# Editing a minibinder against a Pseudonocardia DUF306 protein

The target is a DUF306 domain-containing protein from an unclassified Pseudonocardia.

Target sequence: MTTTPADLTGRWVPADGTAQGRAFAELADGGGWTGSDGCNRLRGTWSAGPGGAFAGTCGPTTRMACENVPIGRWFECAATAVVERDVLVLRDGAGTELARMVRGGAPGR

Starting binder sequence: GEPKYVKEFREVLKEYIPDVKNVEAELEGEFLYVEFEYKGELRGAINSPDPNKVASDLDLSKELKEKLKEIKIEVLKENGIIQ

All structures and effects on binding described here are computed predictions, not laboratory measurements.

## E28Q

What E28Q does to predicted binding is leave it about as it is. Glu28, on the binder's first strand, forms a salt bridge with target Arg41, whereas the neutral glutamine only grazes that arginine. The bridge may be dispensable because binder Glu26 also pairs with Arg41. The starting sequence remains the working design.

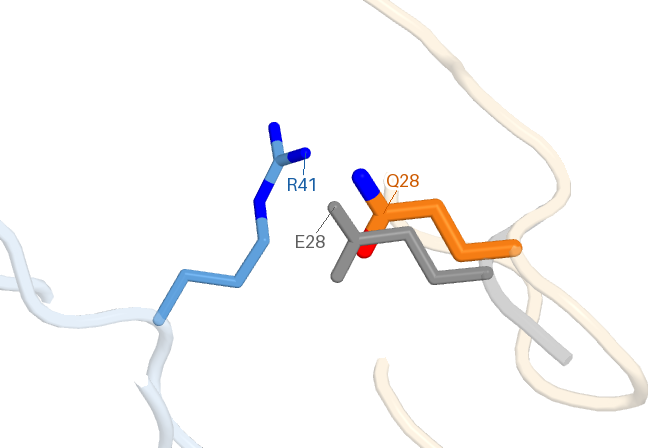
E28Q beside target Arg41, with the old side chain gray, the new one orange and the target's residues blue. Dashes in these pictures mark polar contacts in a single prediction; the discussion ignores those that don't recur across predictions.

## G29Q and A55R

In the G29Q, A55R variant, modelled recognition of the target is improved over the working design. Both binder loop positions previously offered little contact. Now Gln29 rests against target Pro107, while Arg55 lies along target Met64 and hydrogen-bonds to the Ala65 backbone. Elsewhere, binder Glu28 meets target Phe24, and binder Tyr33 gains a hydrogen bond to target Ser36. Longer reach plausibly helps, though this design alone cannot separate the edits. Both are carried forward.

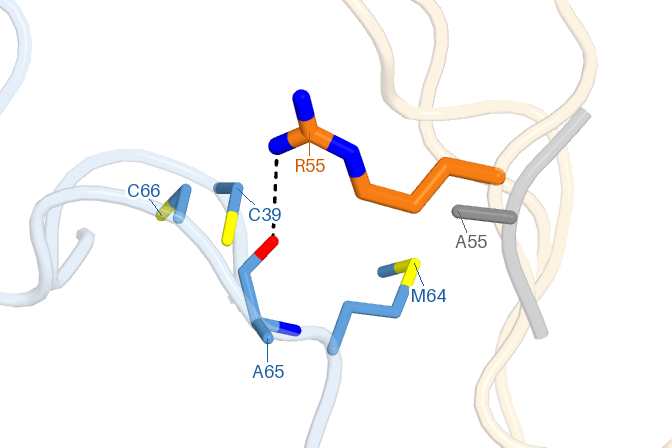
A55R with target Cys39, Met64, Ala65 and Cys66.

## Y33L and L42F

Predicted binding strength for the Y33L, L42F variant is far lower than for the working design. Binder Tyr33, on the second strand, normally touches target Ser36 and Arg41, and binder Leu42, on the third, sits against target Pro60, Thr61 and Thr62. The variant cannot be placed reliably, so its contacts are unknown. Losing one ring, crowding in another, or both could be responsible.

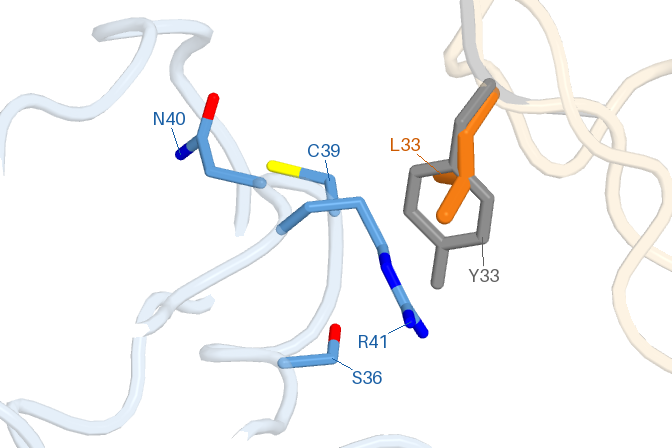
Y33L laid onto the earlier design's pose, near target Ser36, Asn40 and Arg41.

## F31Y and E35D

Applied to the working design, F31Y with E35D disfavors computed binding. Beforehand, binder Phe31 leans on target Arg22, and binder Glu35 pairs with target Arg43 while touching Thr62. Afterwards, no trustworthy arrangement emerges. The shorter acid may fall short of its partner, or the added hydroxyl may be hard to accommodate.

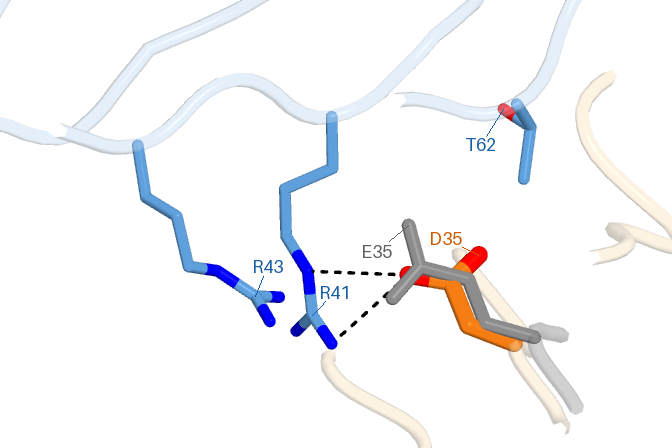
E35D with target Arg41, Arg43 and Thr62.

## Q29G and R55P

Swapping in Q29G and R55P is expected to leave a much weaker binder. The edits remove the side chains that reach target Pro107, Met64 and Ala65, and the binding mode becomes uncertain. Proline cannot donate arginine's hydrogen bond and also restricts the backbone, which could distort the binder's loop, although the glycine is a possible contributor too.

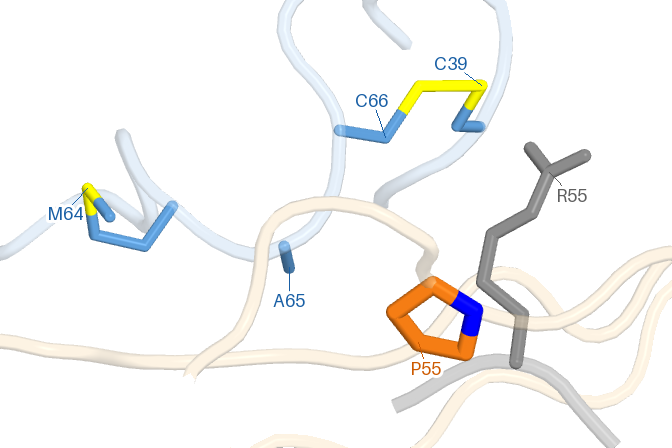
R55P with target Cys39, Met64, Ala65 and Cys66.

## G44W

What G44W does to predicted binding is weaken it greatly. Gly44, on the binder's third strand, just brushes target Thr62 and Met64, and with tryptophan there the complex has no dependable geometry. A glycine with little contact need not mark a cavity: the chains may approach too closely here to admit an indole.

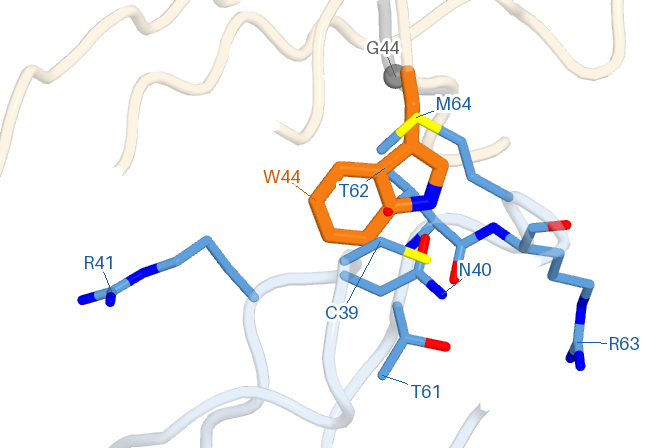
G44W laid onto the earlier design's pose, among target residues including Thr62, Arg63 and Met64.

## Q29G

In the Q29G variant, modelled recognition of the target is about equal to that of the working design. Glutamine's packing against target Pro107 gives way to glancing contact with Pro107 and Gly108, at little apparent cost. This points to A55R as the main source of the earlier gain, and to R55P as the cause of the large loss when paired with Q29G. The working design keeps Gln29.

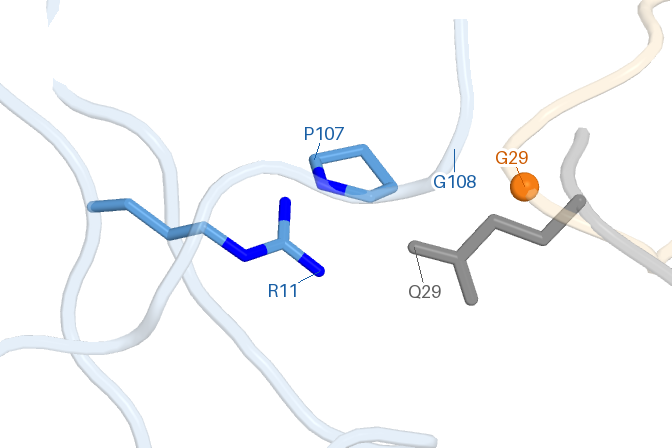
Q29G with target Arg11, Pro107 and Gly108.

## E35W

Computed binding strength for the E35W variant seems lower than for the working design. The edit removes the carboxylate that pairs with target Arg43 and puts a bulky ring where glutamate touched target Thr62. The new contacts cannot be assigned with confidence, but a preference for glutamate's charge and length would fit both this design and the one containing E35D.

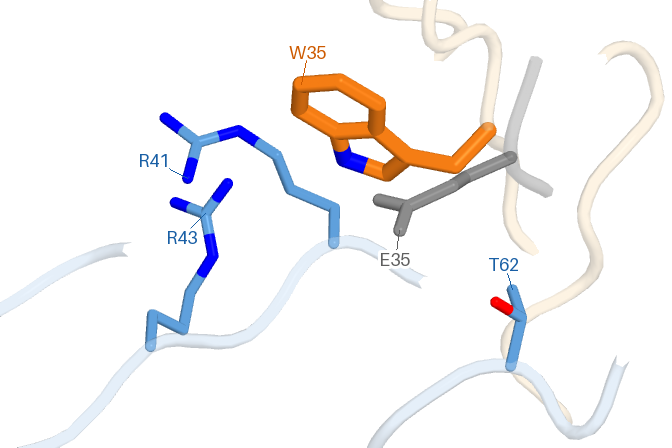
E35W with target Arg41, Arg43 and Thr62.

## L42A

Applied to the working design, L42A is predicted to disfavor binding. Leucine covers the target loop from Pro60 to Thr62, and with alanine the binder's placement is doubtful. A lone methyl probably buries too little of the proline ring and the neighboring threonines.

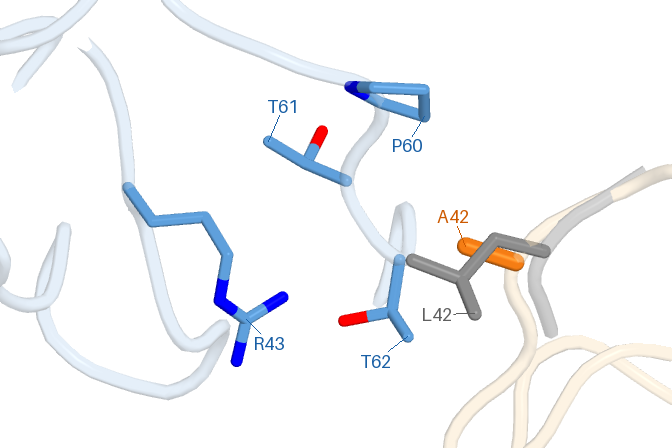
L42A with target Pro60, Thr61 and Thr62.

## Y33E

Swapping in Y33E leaves a far weaker binder in the prediction. Tyrosine hydrogen-bonds to target Ser36 and lies against Arg41, while the glutamate variant finds no convincing fit. An acid might look attractive beside an arginine, but binder Glu26 and Glu28 already pair with it. The position more likely needs the broad surface of a ring.

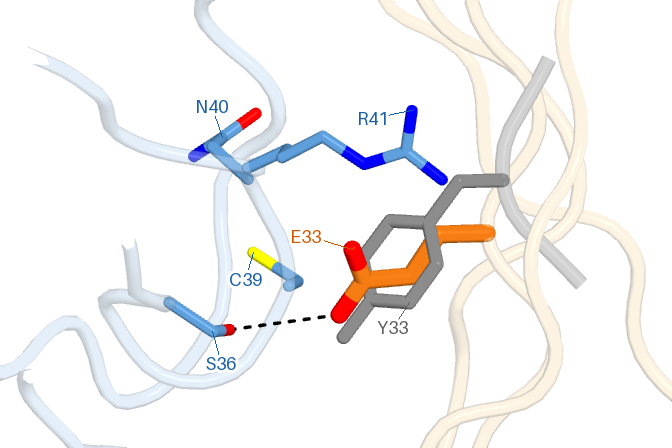
Y33E with target Ser36, Cys39, Asn40 and Arg41.

## F31L and D57L

Together, F31L and D57L weaken modelled binding sharply. In the working design, binder Phe31 meets target Arg22, and binder Asp57 hydrogen-bonds to the backbone of target Arg63 while nestling against Arg63 and Met64. Leucine supplies neither an aromatic face nor a side-chain hydrogen-bond acceptor. The variant has no reliable orientation, and either loss could account for the drop.

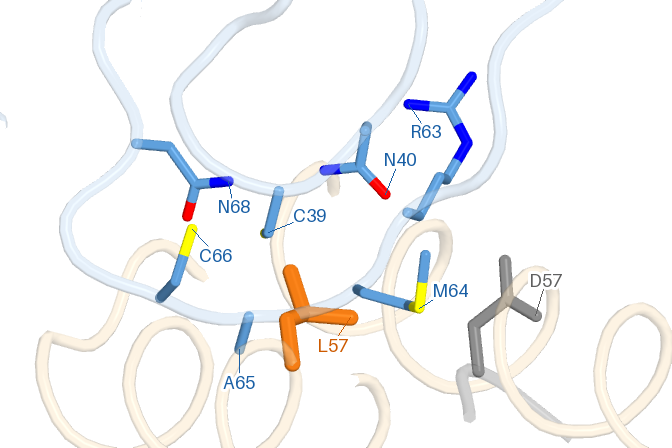
D57L laid onto the earlier design's pose, near target Arg63, Met64 and Ala65.

## E28D and Y33F

In the E28D, Y33F variant, predicted recognition of the target is improved over the working design. Binder Asp28 retains the contacts with target Arg41 and Phe24 and adds a salt bridge to Arg11. Binder Phe33 gives up the hydrogen bond but fits against target Ser36, Asn40 and Arg41, suggesting that the ring matters more than the hydroxyl. Binder Arg55 also picks up target Cys39 and Cys66. Neither edit can be credited alone, and both enter the working design.

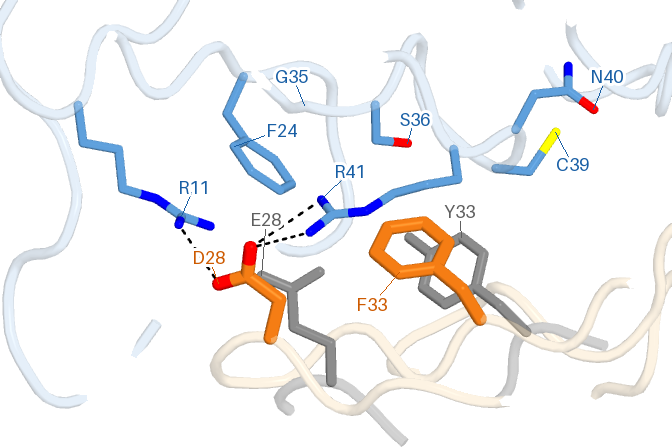
E28D and Y33F with target Arg11, Phe24, Ser36, Asn40 and Arg41.

## F33Y and R55E

Expected binding strength for the F33Y, R55E variant is lower than for the working design. Binder Tyr33 recovers its hydrogen bond to target Ser36 but no longer packs against Asn40. Binder Glu55 scarcely reaches target Met64, giving up arginine's contacts with Cys39, Ala65 and Cys66. Binder Asn47 also loses its hydrogen bond to the target Cys39 backbone. The contacts cast more suspicion on R55E, but the edits are not separated.

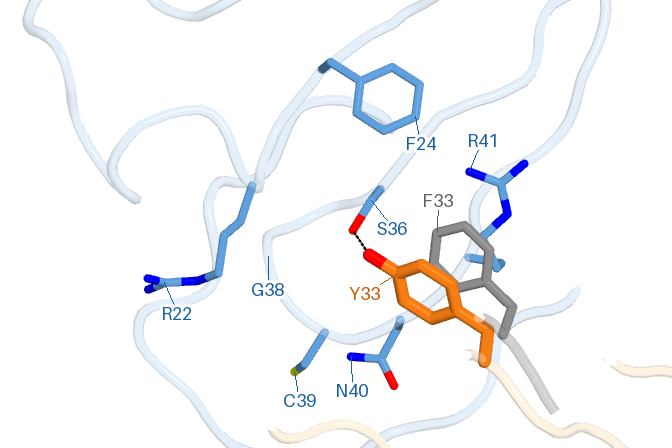
F33Y with target residues including Ser36, Asn40 and Arg41.

## A45W

Applied to the working design, A45W disfavors modelled binding. On the binder's third strand, tryptophan only skims target Met64, just as alanine does. Around it, binder Ile46 gains contact with target Cys39 and Met64, while binder Asn47 and Arg55 both let go of Cys39, costing the Asn47 hydrogen bond. The bulk seems to disturb its neighbors while adding little of its own.

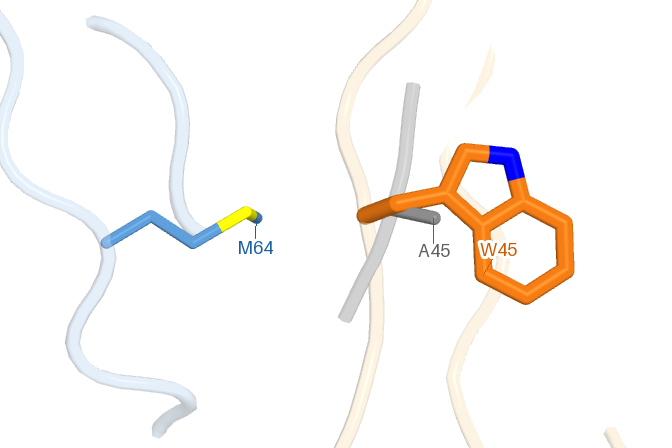
A45W beside target Met64.

## E26D

Swapping in E26D is predicted to give a stronger binder. This first-strand residue forms a salt bridge with target Arg41 both before and after, so the contacts do not explain the gain. Perhaps the shorter aspartate sacrifices less flexibility on pairing. Asp26 joins the working design.

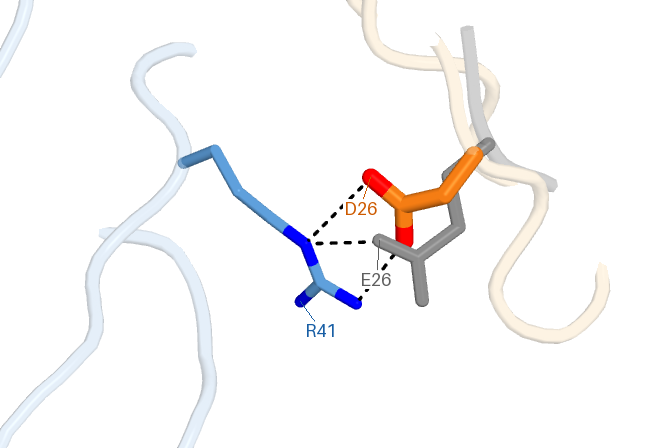
E26D beside target Arg41.

## R43Y

What R43Y does to computed binding is weaken it severely. The binder's own Arg43, on the third strand, hardly touches target Thr62, and tyrosine makes only faint contact with Thr62 and Arg63. Yet the binder shifts, parting its Gln29 from target Arg11 and its Leu42 from target Pro60. The damage appears indirect, and the local contacts do not reveal its cause.

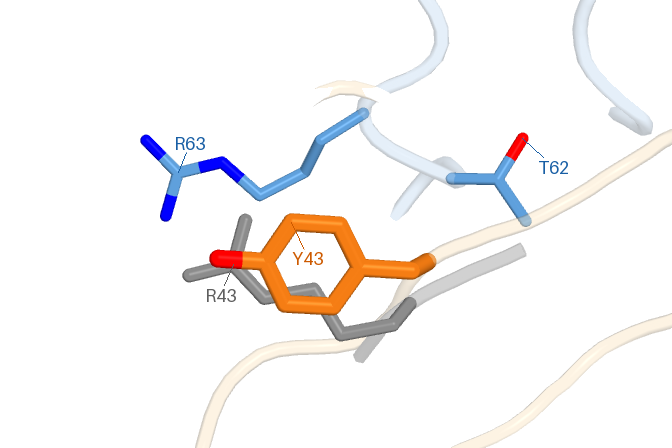
R43Y with target Thr62 and Arg63.

## N47F

In the N47F variant, predicted recognition of the target is far poorer than in the working design. The binder's loop asparagine sits against target Cys39, whereas phenylalanine finds no lasting partner. Binder Phe33 also loses target Asn40, and binder Glu35 loses target Thr62. The larger, nonpolar ring probably cannot occupy asparagine's place and unsettles the nearby interface.

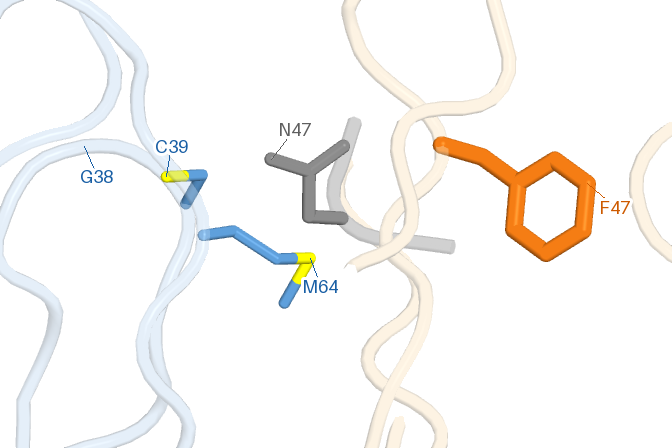
N47F with target Gly38, Cys39 and Met64.

## The design with E26D, E28D, G29Q, Y33F and A55R

The best design overall carries these five edits. It is predicted to bind far better than the start, and its interface is modelled with confidence.

Final binder sequence: GEPKYVKEFREVLKEYIPDVKNVEADLDQEFLFVEFEYKGELRGAINSPDPNKVRSDLDLSKELKEKLKEIKIEVLKENGIIQ

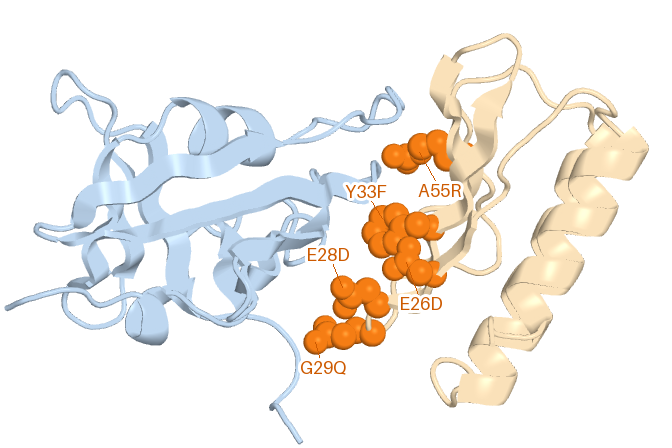
The whole final complex, with the target pale blue, the binder pale orange and side chains that differ from the start as orange spheres.

## What this target wants from a binder

The predictions favor acids facing the target's strand arginines, with length suited to each site. Binder Asp26 and Asp28 share target Arg41, Asp28 also reaches target Arg11, and the longer binder Glu35 pairs with target Arg43. Alongside these, they favor aromatic rings: binder Phe33 against target Ser36, Asn40 and Arg41, and probably binder Phe31 against target Arg22 and Phe24, though Phe31 is never edited alone.

Along the target's loops, the favored set is a hydrophobic binder Leu42 over target Pro60 to Thr62, a compact polar Asn47 at target Cys39, and a long Arg55 along target Met64. Binder Asp57 accepts a hydrogen bond from the target Arg63 backbone, though its individual contribution is untested. Binder position 29 takes glycine or glutamine about equally well.

In the binder, the predictions argue against bulky aromatics at positions 35, 43, 44, 45 and 47, an acid at 33, alanine at 42 and proline at 55. Sparse contact is a poor guide to spare room here, and the modelled gains come instead from extending a loop side chain and making small changes that preserve charge or aromatic character.